# Reading a minibinder interface on dihydrofolate reductase, swap by swap

The starting design was a helical, 74-residue minibinder modelled against dihydrofolate reductase from Bacteriovoracales. Nothing here was measured: every structure and every outcome is a prediction.

Target sequence: MILSLIVGIGKNREIGKGNDLLWHISEDLKNFKKITSGKPIIMGRKTFDSIGRPLPKRRNIIISRDPSLNIEGCEVFTDPDAVLNELKQAGVEEAVVIGGSFIYEYYLPKVDRIYLTEVEFEGDADVFFPKFDRSEFSVSDEAYFEETENSPAWKFSVLNRL

Starting binder sequence: MKTYYEYLAAVRDELLERYGPYFPSEEAFDAVFGAAVRKHEPELRRIARVEDEAEAHELIFRVLGQDVIYEILQ

In silico complex, binder last:
């Protein structure tokens, strides 16, 4: 099974502010849909609350320390390693970690692939993507998108763990 | 102090600027936005009475934005 992570970051690895409960990949939601559709998505409770309901055409897996949490249309786990074991036993080919910061921090050492969007944005944020060593990855795809009237410039990369 | 409708107008413009490109037209966006407003009206009216304008704006943005993003991602 390939464990993947998808994230959009600013220049200083900004992924959110406490009041911004919307996706940190707003510049690339079409790409998010394309990459995640038909695959299990793994998220924390705060990320789920930002979406507000399960995304269709995907297994919605929520990691929470609350053993009593039950959300219709979602699978809730208290153990993030149990998630990976269950998905492997089910014959899942790829699962995608979609955040938030604690979930990224836990899975980042374990991921085989990162779908990385880097936005030329620097702003007020209180949630950041963990630092990681890019030399541990090779780039298989890369696309750059110039600044427009309505969007800063951004780059999309597929990073594969060496 | 902003009125309920002033909050809706401001949030609509922000969501349209941010997410409008994902819709085939402004009319398609407005259909989704309007449905979200109707769906959440009791909650949105309570939020609009919050004394802190920045807090009310952010909460309204979140409630309506969730429905807009869901439409894009489904």
């Amino acid at each position: 099974m390939i464990l993947s992570l998808i994230v959009g970051i600013g220049k200083n690895r900004e992924i959110g502010k406490g009041n911004d409960l919307l996706w940190h990949i707003s510049e690339d939601l079409k790409n998010f849909k394309k990459i995640t559709s038909g695959k299990p998505i793994i998220m924390g409770r705060k990320t789920f609350d930002s979406i507000g309901r399960p995304l269709p055409k995907r297994r919605n897996i929520i990691i929470s320390r609350d053993p009593s949490l039950n959300i219709e249309g979602c699978e809730v786990f208290t153990d993030p390693d149990a998630v990976l074991n269950e998905l492997k036993q089910a014959g899942v080919e790829e699962a995608v970690v979609i955040g938030g910061s604690f979930i990224y921090e836990y899975y980042l050492p374990k991921v085989d692939r990162i779908y990385l969007t880097e936005v030329e944005f620097e702003g007020d944020a209180d949630v950041f993507f963990p630092k990681f060593d890019r030399s541990e990855f090779s780039v298989s795809d890369e696309a750059y998108f110039e600044e427009t009237e309505n969007s800063p410039a951004w780059k999309f990369s597929v990073l594969n763990r060496l | 102090m902003k009125t309920y409708y002033e909050y809706l107008a401001a949030v609509r413009d922000e969501l349209l600027e941010r997410y409008g490109p994902y819709f085939p037209s402004e009319e398609a966006f407005d259909a989704v936005f309007g449905a979200a407003v109707r769906k959440h009206e009791p909650e949105l009216r309570r939020i609009a009475r919050v004394e802190d304008e920045a807090e009310a704006h952010e909460l309204i943005f979140r409630v309506l934005g969730q429905d807009v993003i869901y439409e894009i991602l489904q």

Helix 3 of the binder supplied most of the interface. Its Ile69, Ile72 and Leu73 lay against a nonpolar patch formed by the target's Leu22, Leu29, Phe32 and Leu55, while its Tyr70 rested on target Arg53 and Pro56. From helix 1, the binder's Tyr19 and Tyr22 also reached target Leu29, and its Arg18 formed a salt bridge with target Asp20.

Each mutant was built on the running best and compared with it.

## Mutant 1: p.Glu17Arg + p.Glu58Arg

This pair outperformed the starting design in silico. In binder helix 1, Glu17 had no lasting partner, whereas Arg17 grazed target Asn150. In helix 3, Arg58 still leaned on target Asn19 but lost the glutamate's hydrogen bond to it. Trading negative charges for positive ones may have suited a surface bearing target Asp20, though neither swap was tested alone. Both were carried forward.

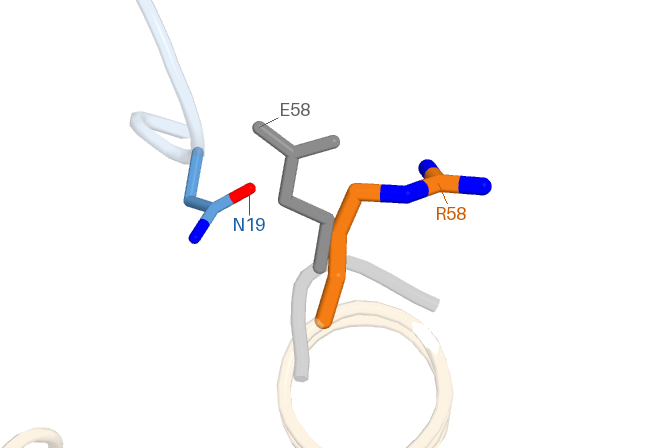
The p.Glu58Arg swap beside target Asn19, with the old side chain in gray, the new one in orange and the target in blue. Here and below, any dashes link polar atoms that lie close in one sampled model; the text follows the consensus of the predictions, so the two can differ.

## Mutant 2: p.Leu73Ile

The p.Leu73Ile swap ranked higher and was kept. Like leucine, isoleucine at this end of helix 3 touched target Leu29, Phe32 and Leu55, with a backbone hydrogen bond to target Arg58. Nearby, binder Tyr70 gained target Ile51 and left Pro56. Isoleucine branches closer to the backbone, so the benefit may have come from a subtly different fit.

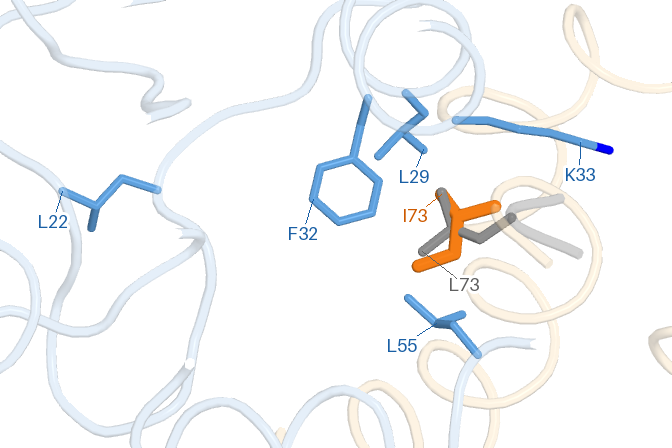
The p.Leu73Ile swap among target Leu22, Leu29, Phe32, Lys33 and Leu55.

## Mutant 3: p.Tyr22Ala

Alanine at binder position 22 was predicted to stabilize the complex, and it joined the running best. The tyrosine had hydrogen-bonded to the target backbone at Glu27 and Leu29 and pressed against Leu29 and Lys30. Alanine retained only the Lys30 contact. However, binder Tyr19 gained a hydrogen bond to target His24 and contact with Ser26, while binder Arg62 reached target Asn19. Removing the ring may have let other side chains settle more favorably.

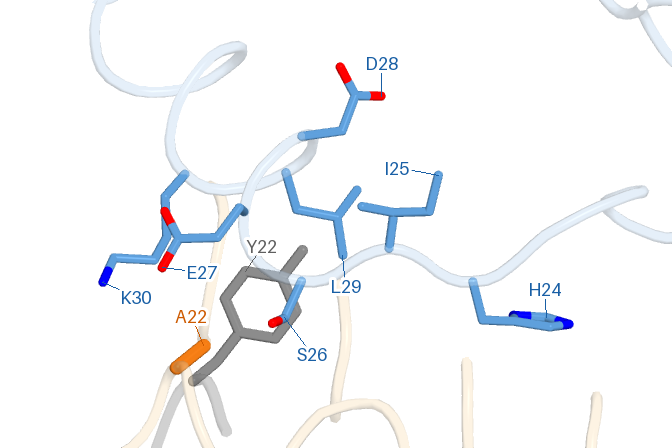
The p.Tyr22Ala swap along the target stretch from His24 to Lys30.

## Mutant 4: p.Ala22Asp + p.Ile73Met

Together, these swaps ranked far lower and were dropped. Binder Asp22 added a hydrogen bond to target Ser26 and a salt bridge with Lys30, but sat near the negative Glu27. Binder Met73 kept the isoleucine's partners and added target Ile51. Charge repulsion or the cost of ordering a flexible methionine could have outweighed the new contacts, but the two effects could not be separated.

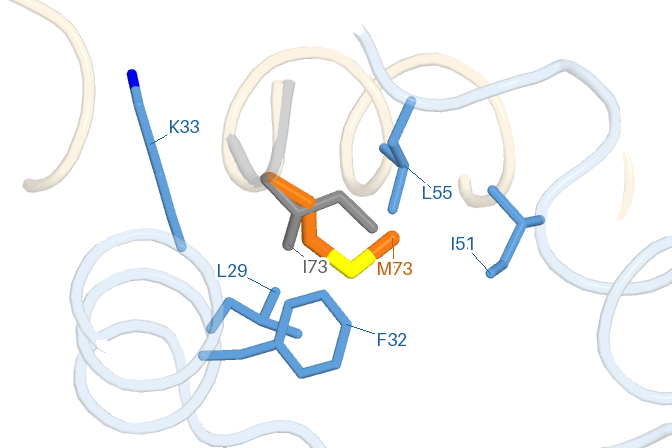
The p.Ile73Met swap with target Leu29, Phe32, Lys33, Ile51 and Leu55.

## Mutant 5: p.Arg17Lys + p.Gln66Arg

This mutant ranked about level with the running best, which stayed in place. Binder Lys17 lay against target Asn150, as arginine had. In helix 3, Arg66 preserved contact with target Ser50 and Ile51 but gave up the glutamine's hydrogen bonds to the backbone of Asp49 and Ser50, at no apparent net cost.

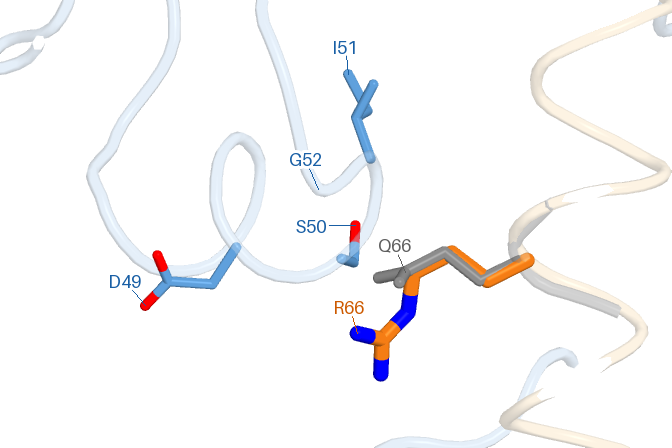
The p.Gln66Arg swap beside target Asp49, Ser50, Ile51 and Gly52.

## Mutant 6: p.Arg58Lys

Lysine at binder position 58 left the ranking essentially unchanged and was not adopted. In the running best, the arginine now rested on target Asp20 and formed a salt bridge with it. Lysine kept the bridge, suggesting that either positive side chain could serve.

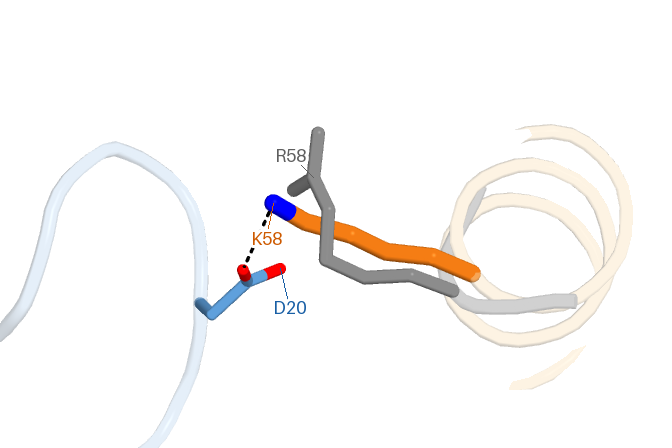
The p.Arg58Lys swap next to target Asp20.

## Mutant 7: p.Ile73Arg

The p.Ile73Arg mutant underperformed in silico, so isoleucine stayed. Arginine held on to target Leu29 and Phe32 and to the backbone hydrogen bond with target Arg58, but lost Leu55. A long side chain with a charged tip was probably a poor match for this greasy patch.

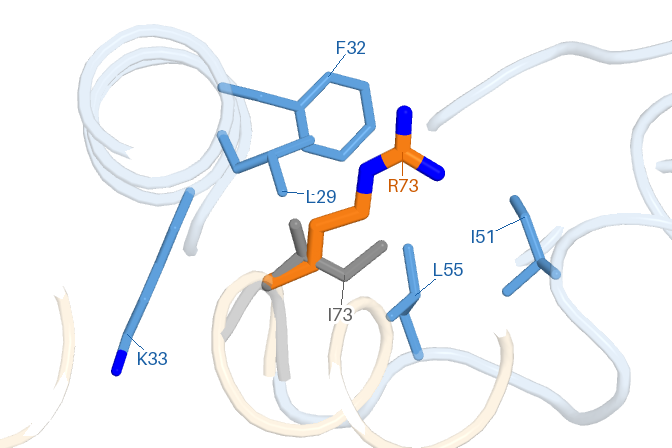
The p.Ile73Arg swap among target Leu29, Phe32, Lys33, Ile51 and Leu55.

## Mutant 8: p.Tyr19Asn + p.Arg58His

This combination was predicted to destabilize the complex and was set aside. Binder Tyr19 had covered target His24, Ser26 and Leu29 and hydrogen-bonded to His24. The shorter asparagine only brushed them, although binder Ile69 now reached target His24. Binder His58 replaced the salt bridge to target Asp20 with a hydrogen bond. Lost aromatic packing, lost charge pairing or both could explain the drop.

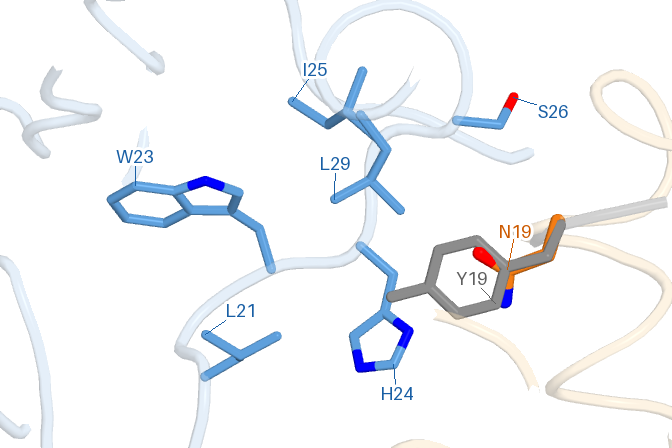
The p.Tyr19Asn swap facing target residues including His24, Ser26 and Leu29.

## Mutant 9: p.Ile69Tyr

Tyrosine at binder position 69 ranked far lower and was not kept. The isoleucine in helix 3 had touched target Leu29, and the ring added Leu21. Meanwhile, in helix 1, binder Arg17 lost target Asn150 and binder Ala22 lost target Lys30. The extra bulk may have pushed that helix out of place.

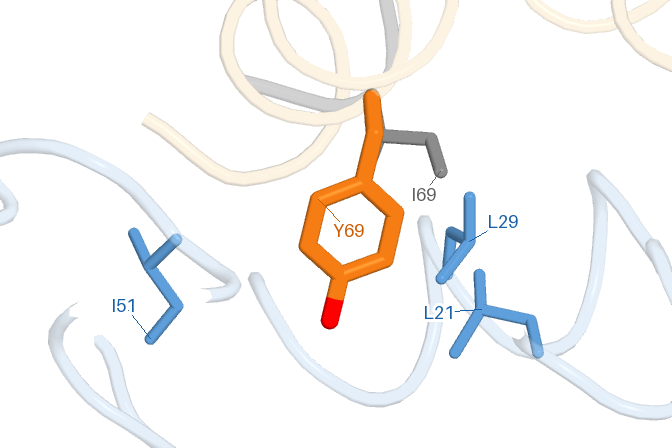
The p.Ile69Tyr swap with target Leu21, Leu29 and Ile51.

## Mutant 10: p.Gln66Arg

On its own, p.Gln66Arg performed about as well as the running best in silico, and glutamine remained. Arginine again lay against target Ser50 and Ile51 without hydrogen-bonding to the backbone of Asp49 and Ser50. Those bonds seemed dispensable, perhaps because water can satisfy the same groups.

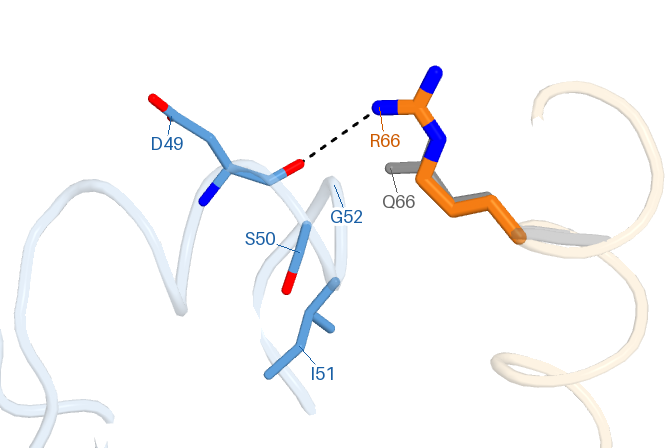
The p.Gln66Arg swap along the target segment from Asp49 to Gly52.

## Mutant 11: p.Ile69Phe + p.Ile72Trp

These swaps underperformed badly in silico and were discarded. Both helix 3 isoleucines had rested on target Leu29, with binder Ile72 also meeting target Lys30. The mutant could not be placed reliably on the target, so its contacts were unknown. Crowding by the larger rings was one plausible cause.

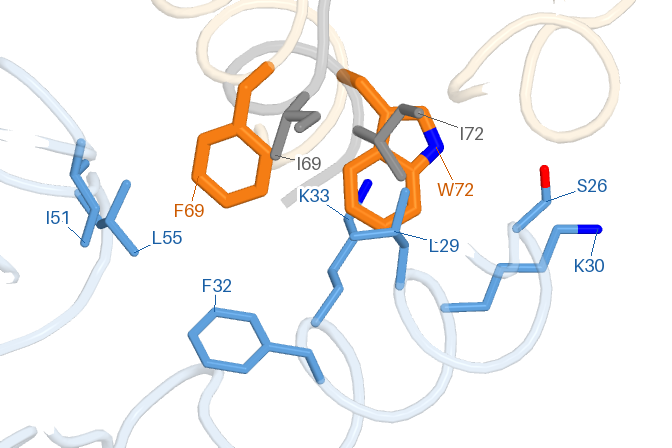
The p.Ile69Phe + p.Ile72Trp swaps near target residues including Leu29, Lys30 and Phe32.

## Mutant 12: p.Pro21Glu + p.Gly34Ala

The ranking hardly moved with this pair, and neither swap was retained. In binder helix 1, Pro21 had skimmed target Ser26, and glutamate skimmed both Ser26 and Lys30. Position 34, in helix 2, had no persistent target contact as either glycine or alanine. Both sites appeared too peripheral for these swaps to matter.

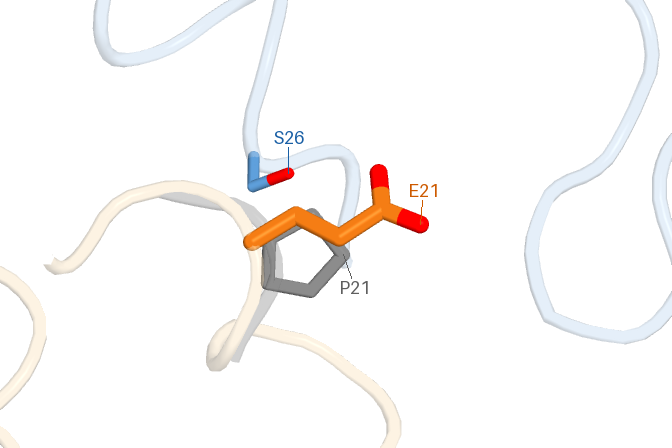
The p.Pro21Glu swap beside target Ser26.

## Mutant 13: p.Tyr70Ile + p.Ile73Tyr

This double swap was predicted to destabilize the complex severely and went no further. Binder Tyr70 had spanned target Ile51, Arg53, Pro54 and Leu55, hydrogen-bonding to the Pro54 backbone, while binder Ile73 sat on target Leu29, Phe32 and Leu55. No trustworthy arrangement emerged for the mutant. Removing one ring may have left a gap, and adding the other may have caused crowding.

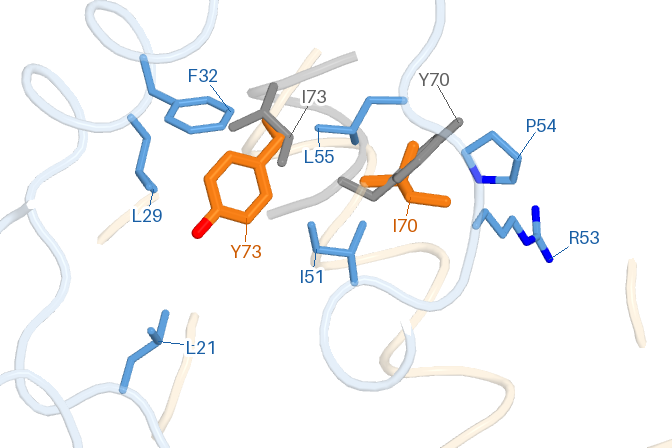
The p.Tyr70Ile + p.Ile73Tyr swaps amid target residues including Leu29, Phe32, Arg53, Pro54 and Leu55.

## Mutant 14: p.Ala22Gly

Glycine at binder position 22 ranked about the same as alanine, which stayed. Without the methyl group that had met target Lys30, the residue made only glancing contact with Ser26 and Lys30. The backbone of binder Pro21 gained a hydrogen bond to target Lys30, possibly making up the difference.

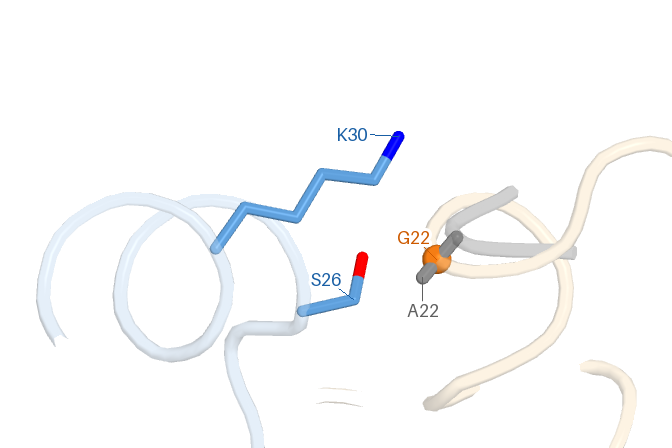
The p.Ala22Gly swap with target Ser26 and Lys30.

## Mutant 15: p.Arg18Tyr + p.Phe61Ile

This pair ranked higher and became the running best. Beforehand, the binder's Arg18 in helix 1 and Phe61 in helix 3 had both touched target His24. Afterward Tyr18 did so, while Ile61 had no stable target partner. The histidine may have been better served by a ring arriving from helix 1, but neither swap could be credited alone.

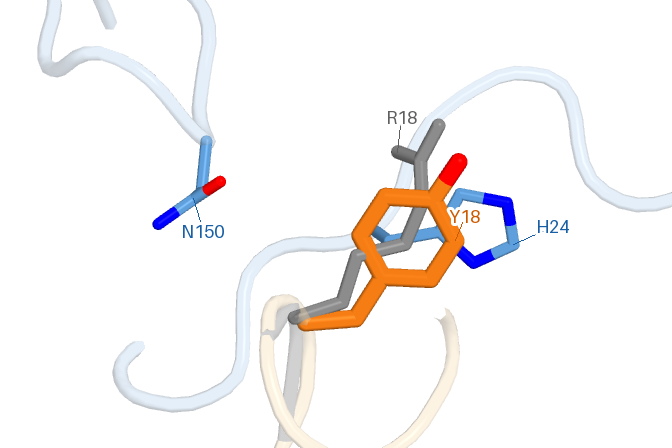
The p.Arg18Tyr swap near target His24 and Asn150.

## Mutant 16: p.Ile69Trp + p.Tyr70Asp

The mutant ranked far below the running best, and both swaps were rejected. Binder Ile69 had contacted target Leu29, and binder Tyr70 had covered target Ile51, Arg53 and Leu55 while bonding to the Pro54 backbone. The new complex was too uncertain to read. Tryptophan may have been too large, and aspartate too short and polar to replace a ring.

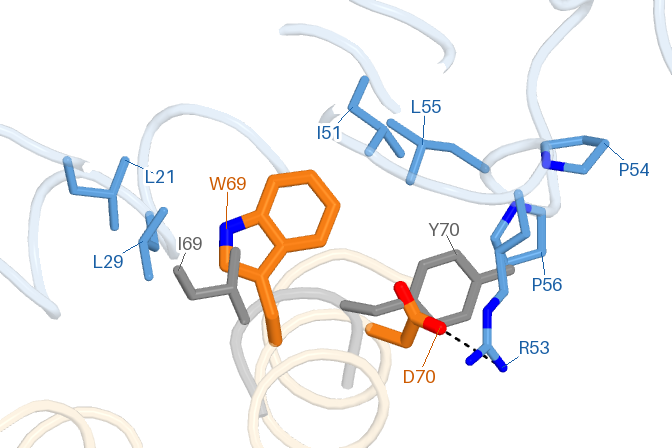
The p.Ile69Trp + p.Tyr70Asp swaps with target residues including Leu29, Ile51, Arg53 and Leu55.

## Mutant 17: p.Arg62Leu + p.Gln66Phe

These helix 3 swaps were predicted to leave stability about unchanged and were not carried forward. Binder Leu62 lost the arginine's salt bridge to target Asp20 but touched Asn19, Asp20 and Leu21. Binder Phe66 exchanged the glutamine's contacts along target Asp49 to Ile51 for Leu21. Binder Ile69 also gained target Leu21, while binder Arg58 stopped packing against target Asp20. New nonpolar contacts may have offset the polar losses.

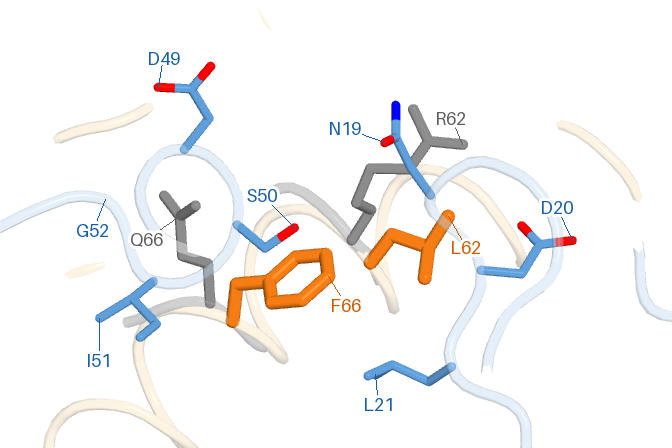
The p.Arg62Leu + p.Gln66Phe swaps with the target segments Asn19 to Leu21 and Asp49 to Gly52.

## Mutant 18: p.Tyr18Ser + p.Ile73Glu

In silico, this combination underperformed by a wide margin and was dropped. Binder Ser18 still touched target His24. Binder Glu73 kept target Leu29, Phe32 and the backbone bond to target Arg58 but lost Leu55, and binder Tyr70 gained packing against target Pro54. As with p.Ile73Arg, a charge on the nonpolar patch was a likely liability, though losing the ring at binder position 18 may have contributed.

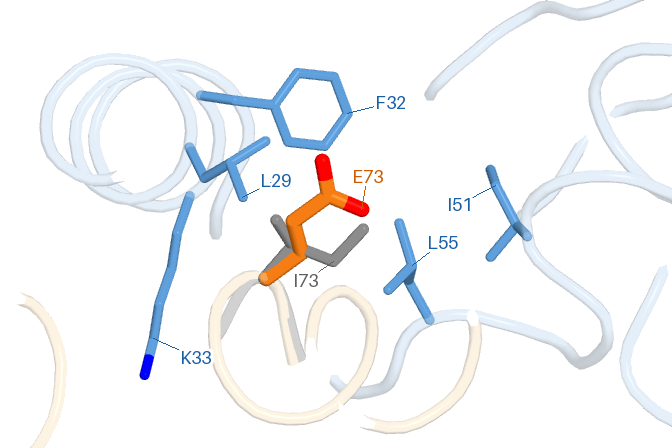
The p.Ile73Glu swap among target Leu29, Phe32, Lys33, Ile51 and Leu55.

## The overall best design

Mutant 15 finished on top and ranked far higher than the start, with a confidently predicted interface. It carried p.Glu17Arg + p.Arg18Tyr + p.Tyr22Ala + p.Glu58Arg + p.Phe61Ile + p.Leu73Ile.

Final binder sequence: MKTYYEYLAAVRDELLRYYGPAFPSEEAFDAVFGAAVRKHEPELRRIARVEDEAEAHRLIIRVLGQDVIYEIIQ

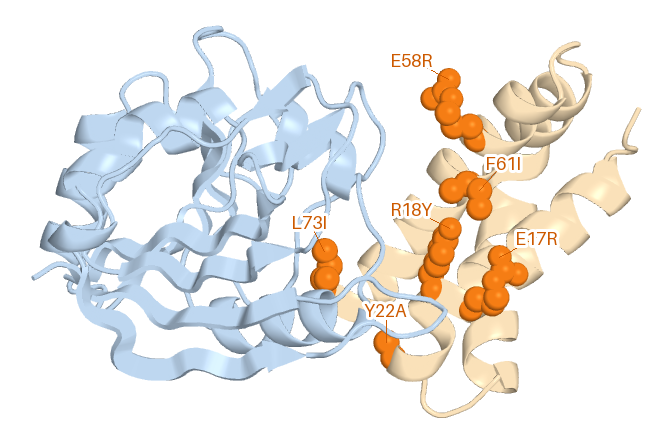
The whole final complex, with the target in pale blue, the binder in pale orange and the side chains that differ from the start as orange spheres.

## What this target wants from a binder

The predictions favored compact nonpolar side chains on helix 3: isoleucines at binder positions 69, 72 and 73 around target Leu29, with Ile73 extending to Phe32 and Leu55. Beside them, binder Tyr70 covered target Ile51, Arg53 and Leu55. Both mutants that replaced it ranked far lower, although each carried a second swap.

On helix 1, they favored tyrosines at binder positions 18 and 19 against target His24, again on evidence from paired swaps, and a small residue, alanine or glycine, at 22. At binder position 58, arginine and lysine served about equally opposite target Asp20. Binder positions 21, 34, 62 and 66 tolerated the swaps tried.

The main things to avoid, by these predictions, were an aromatic ring at binder position 69 and a charge of either sign at 73. Rings at 72 and 73 were also suspect, though tested only alongside other swaps. Extra contacts were no guarantee of a higher rank: around target Leu29, the predictions favored a close fit over added bulk.